# Reading a nanobody's interface with a YbhB/YbcL family protein

The surface this nanobody covers is made mostly of loops, where prolines and aromatic rings lie among polar and charged side chains. It belongs to our target, a YbhB/YbcL family Raf kinase inhibitor-like protein from a Deltaproteobacteria bacterium.

Target sequence: MNLTCSRARRLAAITAITGFAGLAGQAAAFTLSSPAFEPGGTIPQKHTCDGSATARERHAADTNAGVSPALVWRDSPSATKAFALVVDDPDTPTGSYVYWVLYDIPASQTSLSEGVARSEELPDGSKQGRNDFRNPFYQGPCPPRGDPLHRFVFTLYALAAPLDLPPAATKTAVMQAINRHKLGKAELIGQYGR

Starting nanobody: QVQLQESGGGLVQAGGSLRLSCATSTHISSNYVLAWFRQAPGKEREFVAVLLRYFSFTDYANSVKNRFTISRDNAKNTVYLQMNSLKPEDTAVYYCAASRSHKNWDNPNSEANWGQGTQVTVSS

Every structure and binding effect here is computed rather than measured. Residues are numbered sequentially along each chain, without an antibody scheme. Each round makes substitutions in the parent sequence, the best binder design so far.

## Tyr54Asn

Problem: Binder Tyr54, in CDR2, lies against target Pro93, Pro144 and His150 and hydrogen-bonds to Asp147 and His150. Should Tyr54Asn bind worse than the parent sequence?

Solution: Yes, it is predicted to bind far worse, so Tyr54 stays. No reliable pose emerges, but asparagine is probably too short to span these partners.

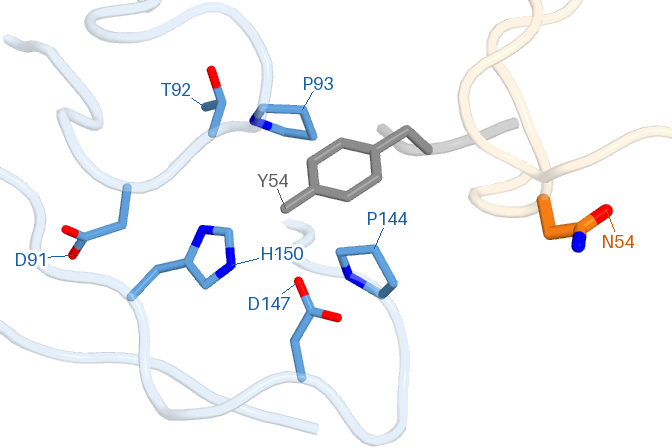
Tyr54Asn laid onto the parent's pose, with the old side chain gray, the new one orange and target residues, including Pro93, Asp147 and His150, blue. These views use one predicted model apiece and draw its polar contacts as dashes; the text counts only contacts that most of the models share.

## Tyr54Arg

Problem: Tyr54Arg replaces the same binder ring, which reaches target Asp147, with a long cation. Is binding stronger or weaker?

Solution: Far weaker, by prediction, and we keep the parent. The binder cannot be placed with confidence; a possible salt bridge seems a poor trade for the ring's packing.

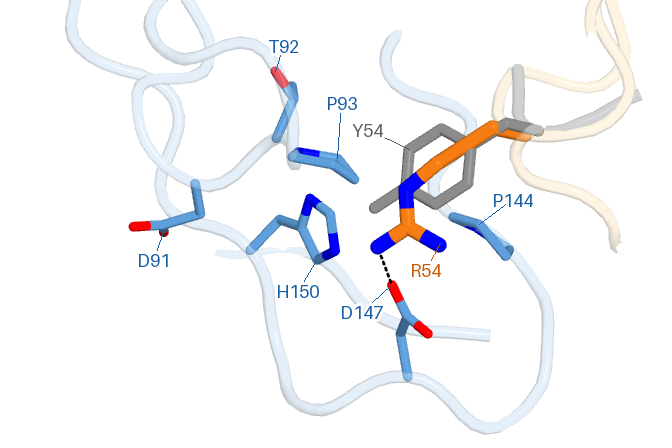
Tyr54Arg with target Pro93, Pro144, Asp147 and His150.

## Tyr54His/Phe57Gln

Problem: Binder Tyr54 meets the target's prolines, while Phe57, also in CDR2, rests on target Phe133. Would dropping Tyr54His/Phe57Gln mean missing a better binder?

Solution: No, drop it; predicted binding declines steeply. Its contacts are uncertain, and lost packing at either position could be responsible.

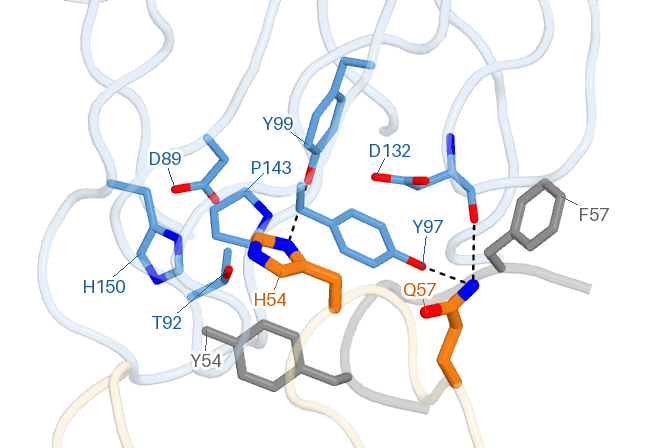
Tyr54His/Phe57Gln with target Thr92, Tyr97, Tyr99 and His150.

## Phe57Tyr

Problem: Phe57Tyr adds a hydroxyl to the binder ring on target Phe133. Is it likely to gain or lose affinity?

Solution: Likely neither; predicted affinity holds, and Phe57 stays. Tyrosine preserves the packing and hydrogen-bonds to target Asn135, perhaps gaining only what it gives up in bonds to water.

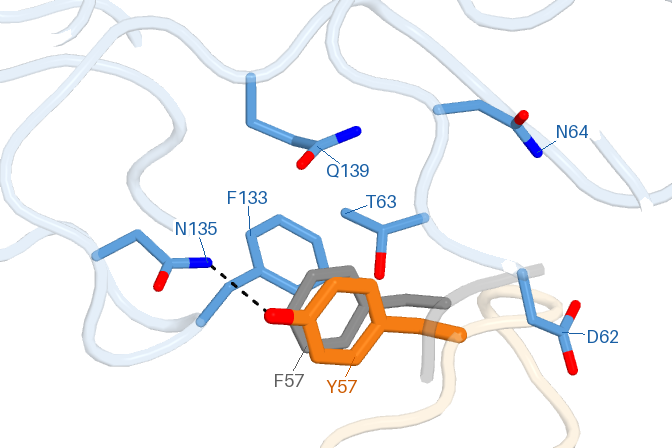
Phe57Tyr with target Thr63, Phe133 and Asn135.

## Phe57Lys

Problem: Phe57Lys exchanges that binder ring on target Phe133 for a flexible, charged chain. Does it bind less well than the parent?

Solution: Yes, much less well in the prediction, and it is discarded. There is no dependable pose, but the tolerance of tyrosine suggests that the ring matters here.

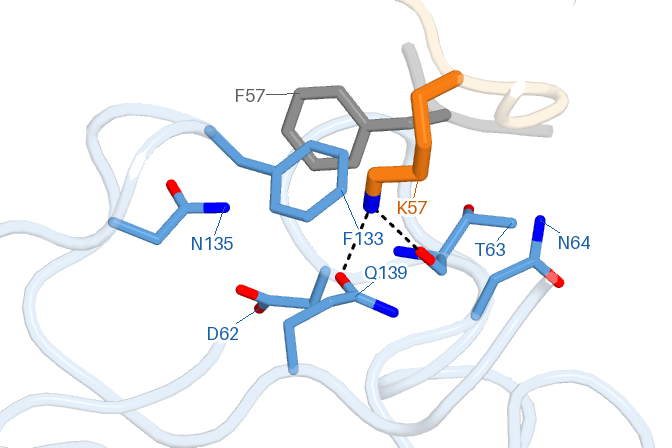
Phe57Lys with target Asp62, Phe133 and Asn135.

## His102Phe/Trp105Phe

Problem: In CDR3, binder His102 contacts target Thr94 and Tyr97, and binder Trp105 covers target Phe133 and Arg134. Is it true that His102Phe/Trp105Phe binds more poorly?

Solution: Yes, computed binding is far poorer, and the parent stands. The complex is left uncertain. Phenylalanine may be awkward at 102 or too small at 105; the pair cannot tell us which.

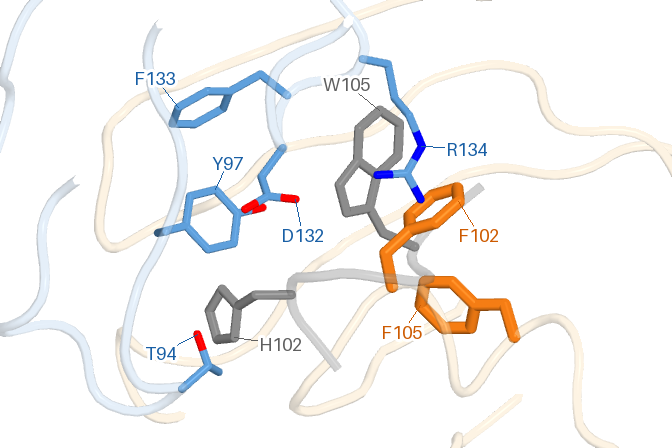
His102Phe/Trp105Phe laid onto the parent's pose, with target Thr94, Tyr97, Phe133 and Arg134.

## Tyr54Asp/Phe55Leu

Problem: Binder Tyr54 bonds to target Asp147, and binder Phe55 nestles among target Thr92, Tyr97, Tyr99 and Phe133. Should Tyr54Asp/Phe55Leu bind worse than the parent?

Solution: Yes, it is expected to bind far worse, and neither substitution is kept. Without a trustworthy pose, we can only suspect repulsion from target Asp147, lost aromatic packing, or both.

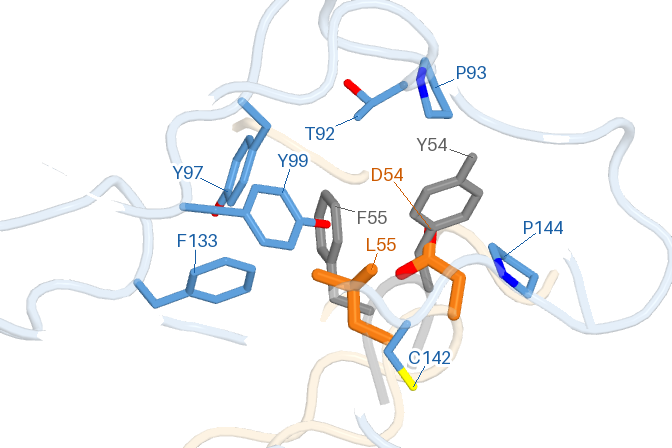
Tyr54Asp/Phe55Leu laid onto the parent's pose, with target Pro93, Tyr97, Tyr99 and Phe133.

## Asn31Ser

Problem: Binder Asn31, in CDR1, only grazes target Pro93. Which word suits the binding of Asn31Ser, stronger or weaker?

Solution: Neither; it is predicted to be about equal, so Asn31 remains. Serine makes no lasting contact, while binder Phe57 picks up target Thr63. The asparagine probably contributes little.

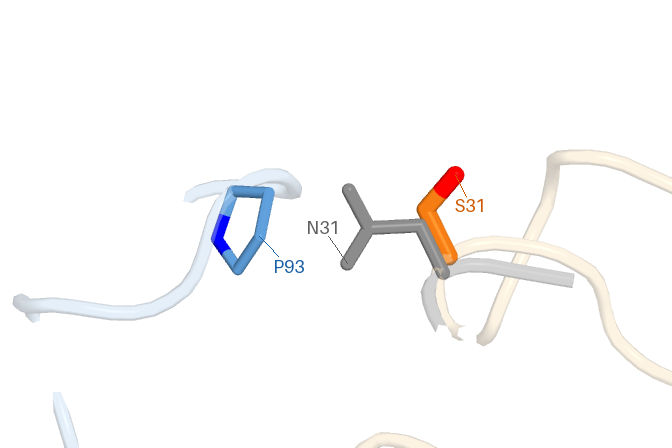
Asn31Ser with target Pro93.

## Tyr54Val/Phe55Trp

Problem: Tyr54Val/Phe55Trp shrinks the binder residue on the target's prolines and enlarges the one against target Tyr97 and Phe133. Would discarding it cost us a better binder?

Solution: No, let it go; modelled binding falls sharply. No convincing arrangement appears. Valine may leave a gap, or tryptophan may crowd its neighbours.

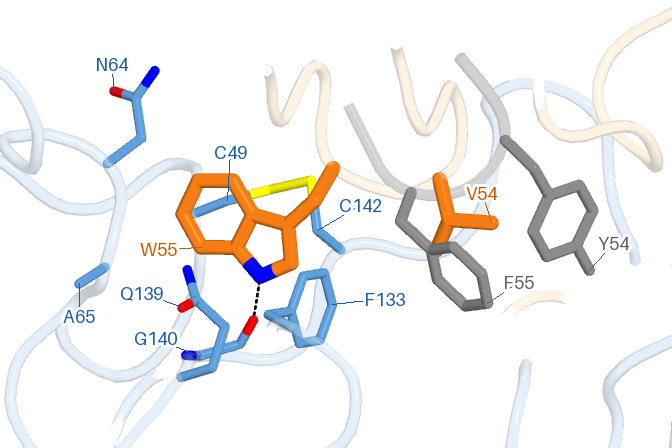
Tyr54Val/Phe55Trp with target Asn64, Phe133, Gln139 and Cys142.

## Leu52Val

Problem: Binder Leu52, in CDR2, leans on target Phe133. Would you expect Leu52Val to gain or lose affinity?

Solution: It is predicted to lose a great deal, so Leu52 is retained. The pose is unresolved, but valine, shorter and branched nearer the backbone, plausibly fails to reach the ring.

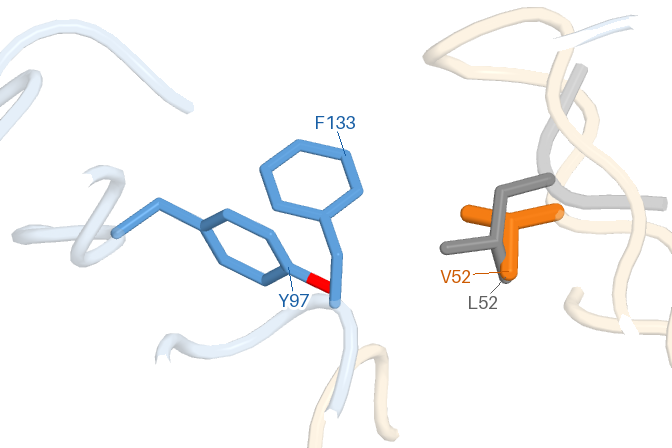
Leu52Val with target Tyr97 and Phe133.

## Thr58Glu/Asp106Glu

Problem: Binder Thr58, in CDR2, brushes target Asp62, and binder Asp106, in CDR3, forms a salt bridge with target Arg134. Does Thr58Glu/Asp106Glu bind less well?

Solution: No, about as well by computation, and the parent is unchanged. Binder Glu58 skims target His59, Ala60 and Asn64, and binder Lys103 gains a salt bridge to target Asp132, with no evident net benefit. Glu106 keeps the original bridge, which suggests that either acid can serve.

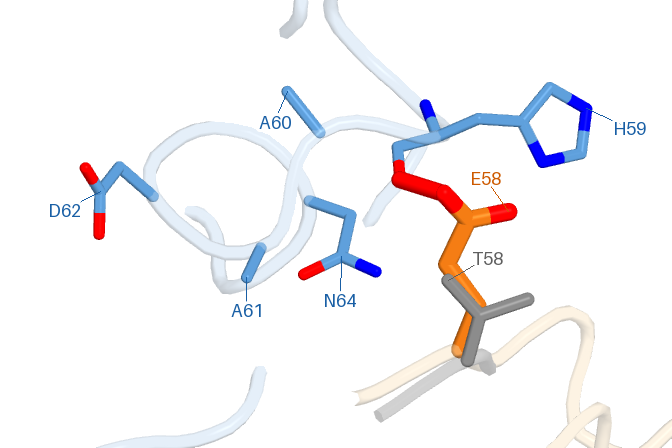
Thr58Glu with target His59, Ala60, Asp62 and Asn64.

## Phe55Leu/Asn104Gln

Problem: Binder Phe55 sits among the target's aromatic rings, while Asn104, in CDR3, hardly meets target Arg134. Is it true that Phe55Leu/Asn104Gln binds more poorly?

Solution: Yes, predicted binding is much poorer, and we set it aside. Its new contacts cannot be read reliably. The lost ring is the likelier cause, though neither substitution is tested alone.

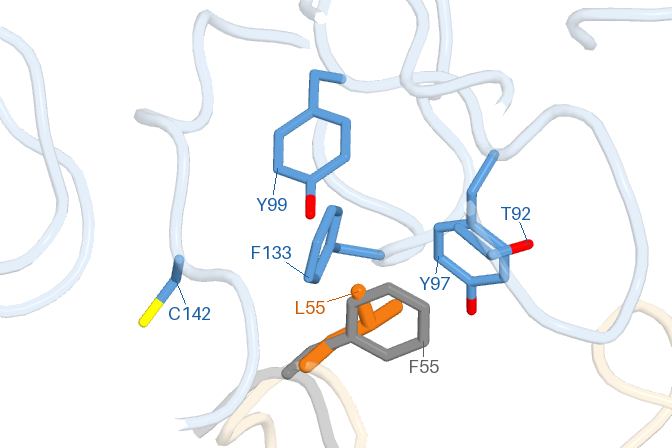
Phe55Leu with target Thr92, Tyr97, Tyr99 and Phe133.

## Leu52Met

Problem: Leu52Met replaces the binder's leucine on target Phe133 with a longer, unbranched chain. Should it bind worse than the parent?

Solution: No, it is predicted to bind better and becomes the parent sequence. Met52 still meets Phe133, although binder Tyr54 loses its hydrogen bond to target His150. Taken with valine's result, this suggests that reach and flexibility help a side chain settle against the ring.

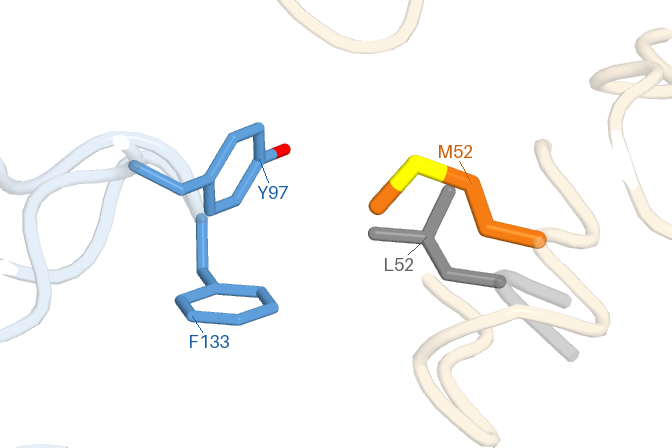
Leu52Met with target Tyr97 and Phe133.

## His102Met

Problem: Binder His102 now rests on target Thr94, with a backbone hydrogen bond to target Tyr97. Is binding stronger or weaker with His102Met?

Solution: Stronger, by prediction, so Met102 joins Met52 in the parent. The contacts are unchanged and do not explain the gain; a pliable, nonpolar chain may simply fit Thr94 more closely.

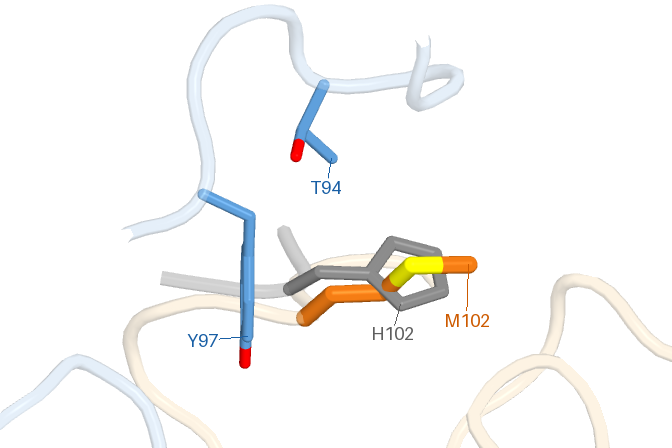
His102Met with target Thr94 and Tyr97.

## Tyr54Trp/Thr58Arg

Problem: In this parent, Tyr54 contacts target Thr92, Pro93 and Pro144 and bonds to Asp147, while binder Thr58 just reaches target Thr63. Would dropping Tyr54Trp/Thr58Arg mean missing a better binder?

Solution: No, drop it; computed binding declines. Trp54 lies against target Thr92, Pro93 and His150 without the Asp147 bond, and Arg58 remains marginal. Binder Ser56 gains contacts with target Cys142 and Arg194, but binder Trp105 loses a hydrogen bond to the backbone of target Asp132. The losses may outweigh the gains, though neither substitution can be blamed alone.

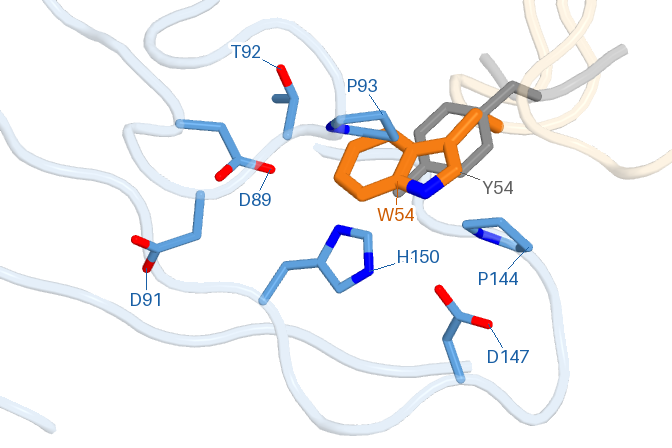
Tyr54Trp with target Thr92, Pro93, Asp147 and His150.

## Ser30Asn/Asn31Lys

Problem: In the binder's CDR1, Ser30 has no consistent partner and Asn31 lightly touches target Pro93. Is Ser30Asn/Asn31Lys likely to gain or lose affinity?

Solution: It is predicted to gain, and both substitutions are carried forward. Asn30 grazes target Pro144, and Lys31 presses against Pro93. Lysine's hydrocarbon stem may suit the proline ring, but the credit belongs to the pair.

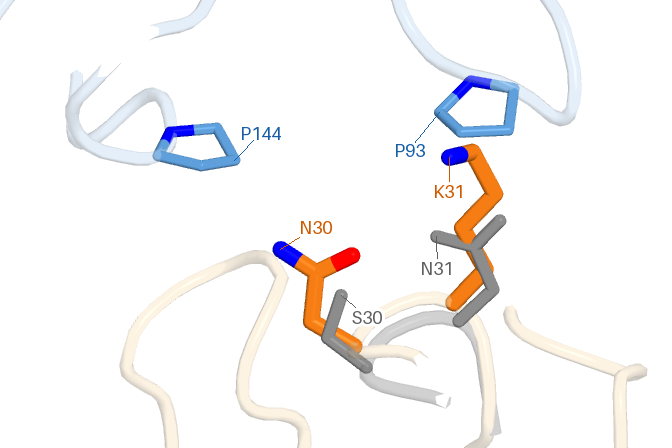
Ser30Asn/Asn31Lys with target Pro93 and Pro144.

## What this target asks of a binder

The best design overall carries Ser30Asn/Asn31Lys/Leu52Met/His102Met. It is predicted to bind far better than the start, with a confidently modelled interface.

Final nanobody: QVQLQESGGGLVQAGGSLRLSCATSTHISNKYVLAWFRQAPGKEREFVAVLMRYFSFTDYANSVKNRFTISRDNAKNTVYLQMNSLKPEDTAVYYCAASRSMKNWDNPNSEANWGQGTQVTVSS

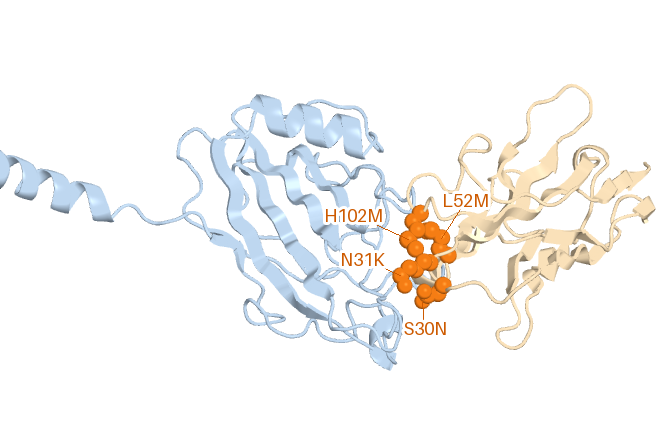
The whole final complex, with the target pale blue, the binder pale orange and side chains that differ from the start as orange spheres.

The predictions favor an aromatic core in the binder's CDR2: tyrosine at 54 for target Pro93, Pro144, Asp147 and His150, phenylalanine at 55 for target Thr92, Tyr97 and Phe133, and phenylalanine or tyrosine at 57 for Phe133. In CDR3 they favor keeping Trp105 over target Phe133 and Arg134, with an acid at 106 to pair with that arginine. The case for binder Phe55 and Trp105 rests on contacts and paired substitutions only.

Around this core, they favor methionine at binder positions 52 and 102, and Asn30 together with Lys31 by the target's prolines. They argue against replacing binder Tyr54, shortening residue 52 or removing the ring at 57, and against assuming that an extra hydrogen bond or salt bridge makes a better design.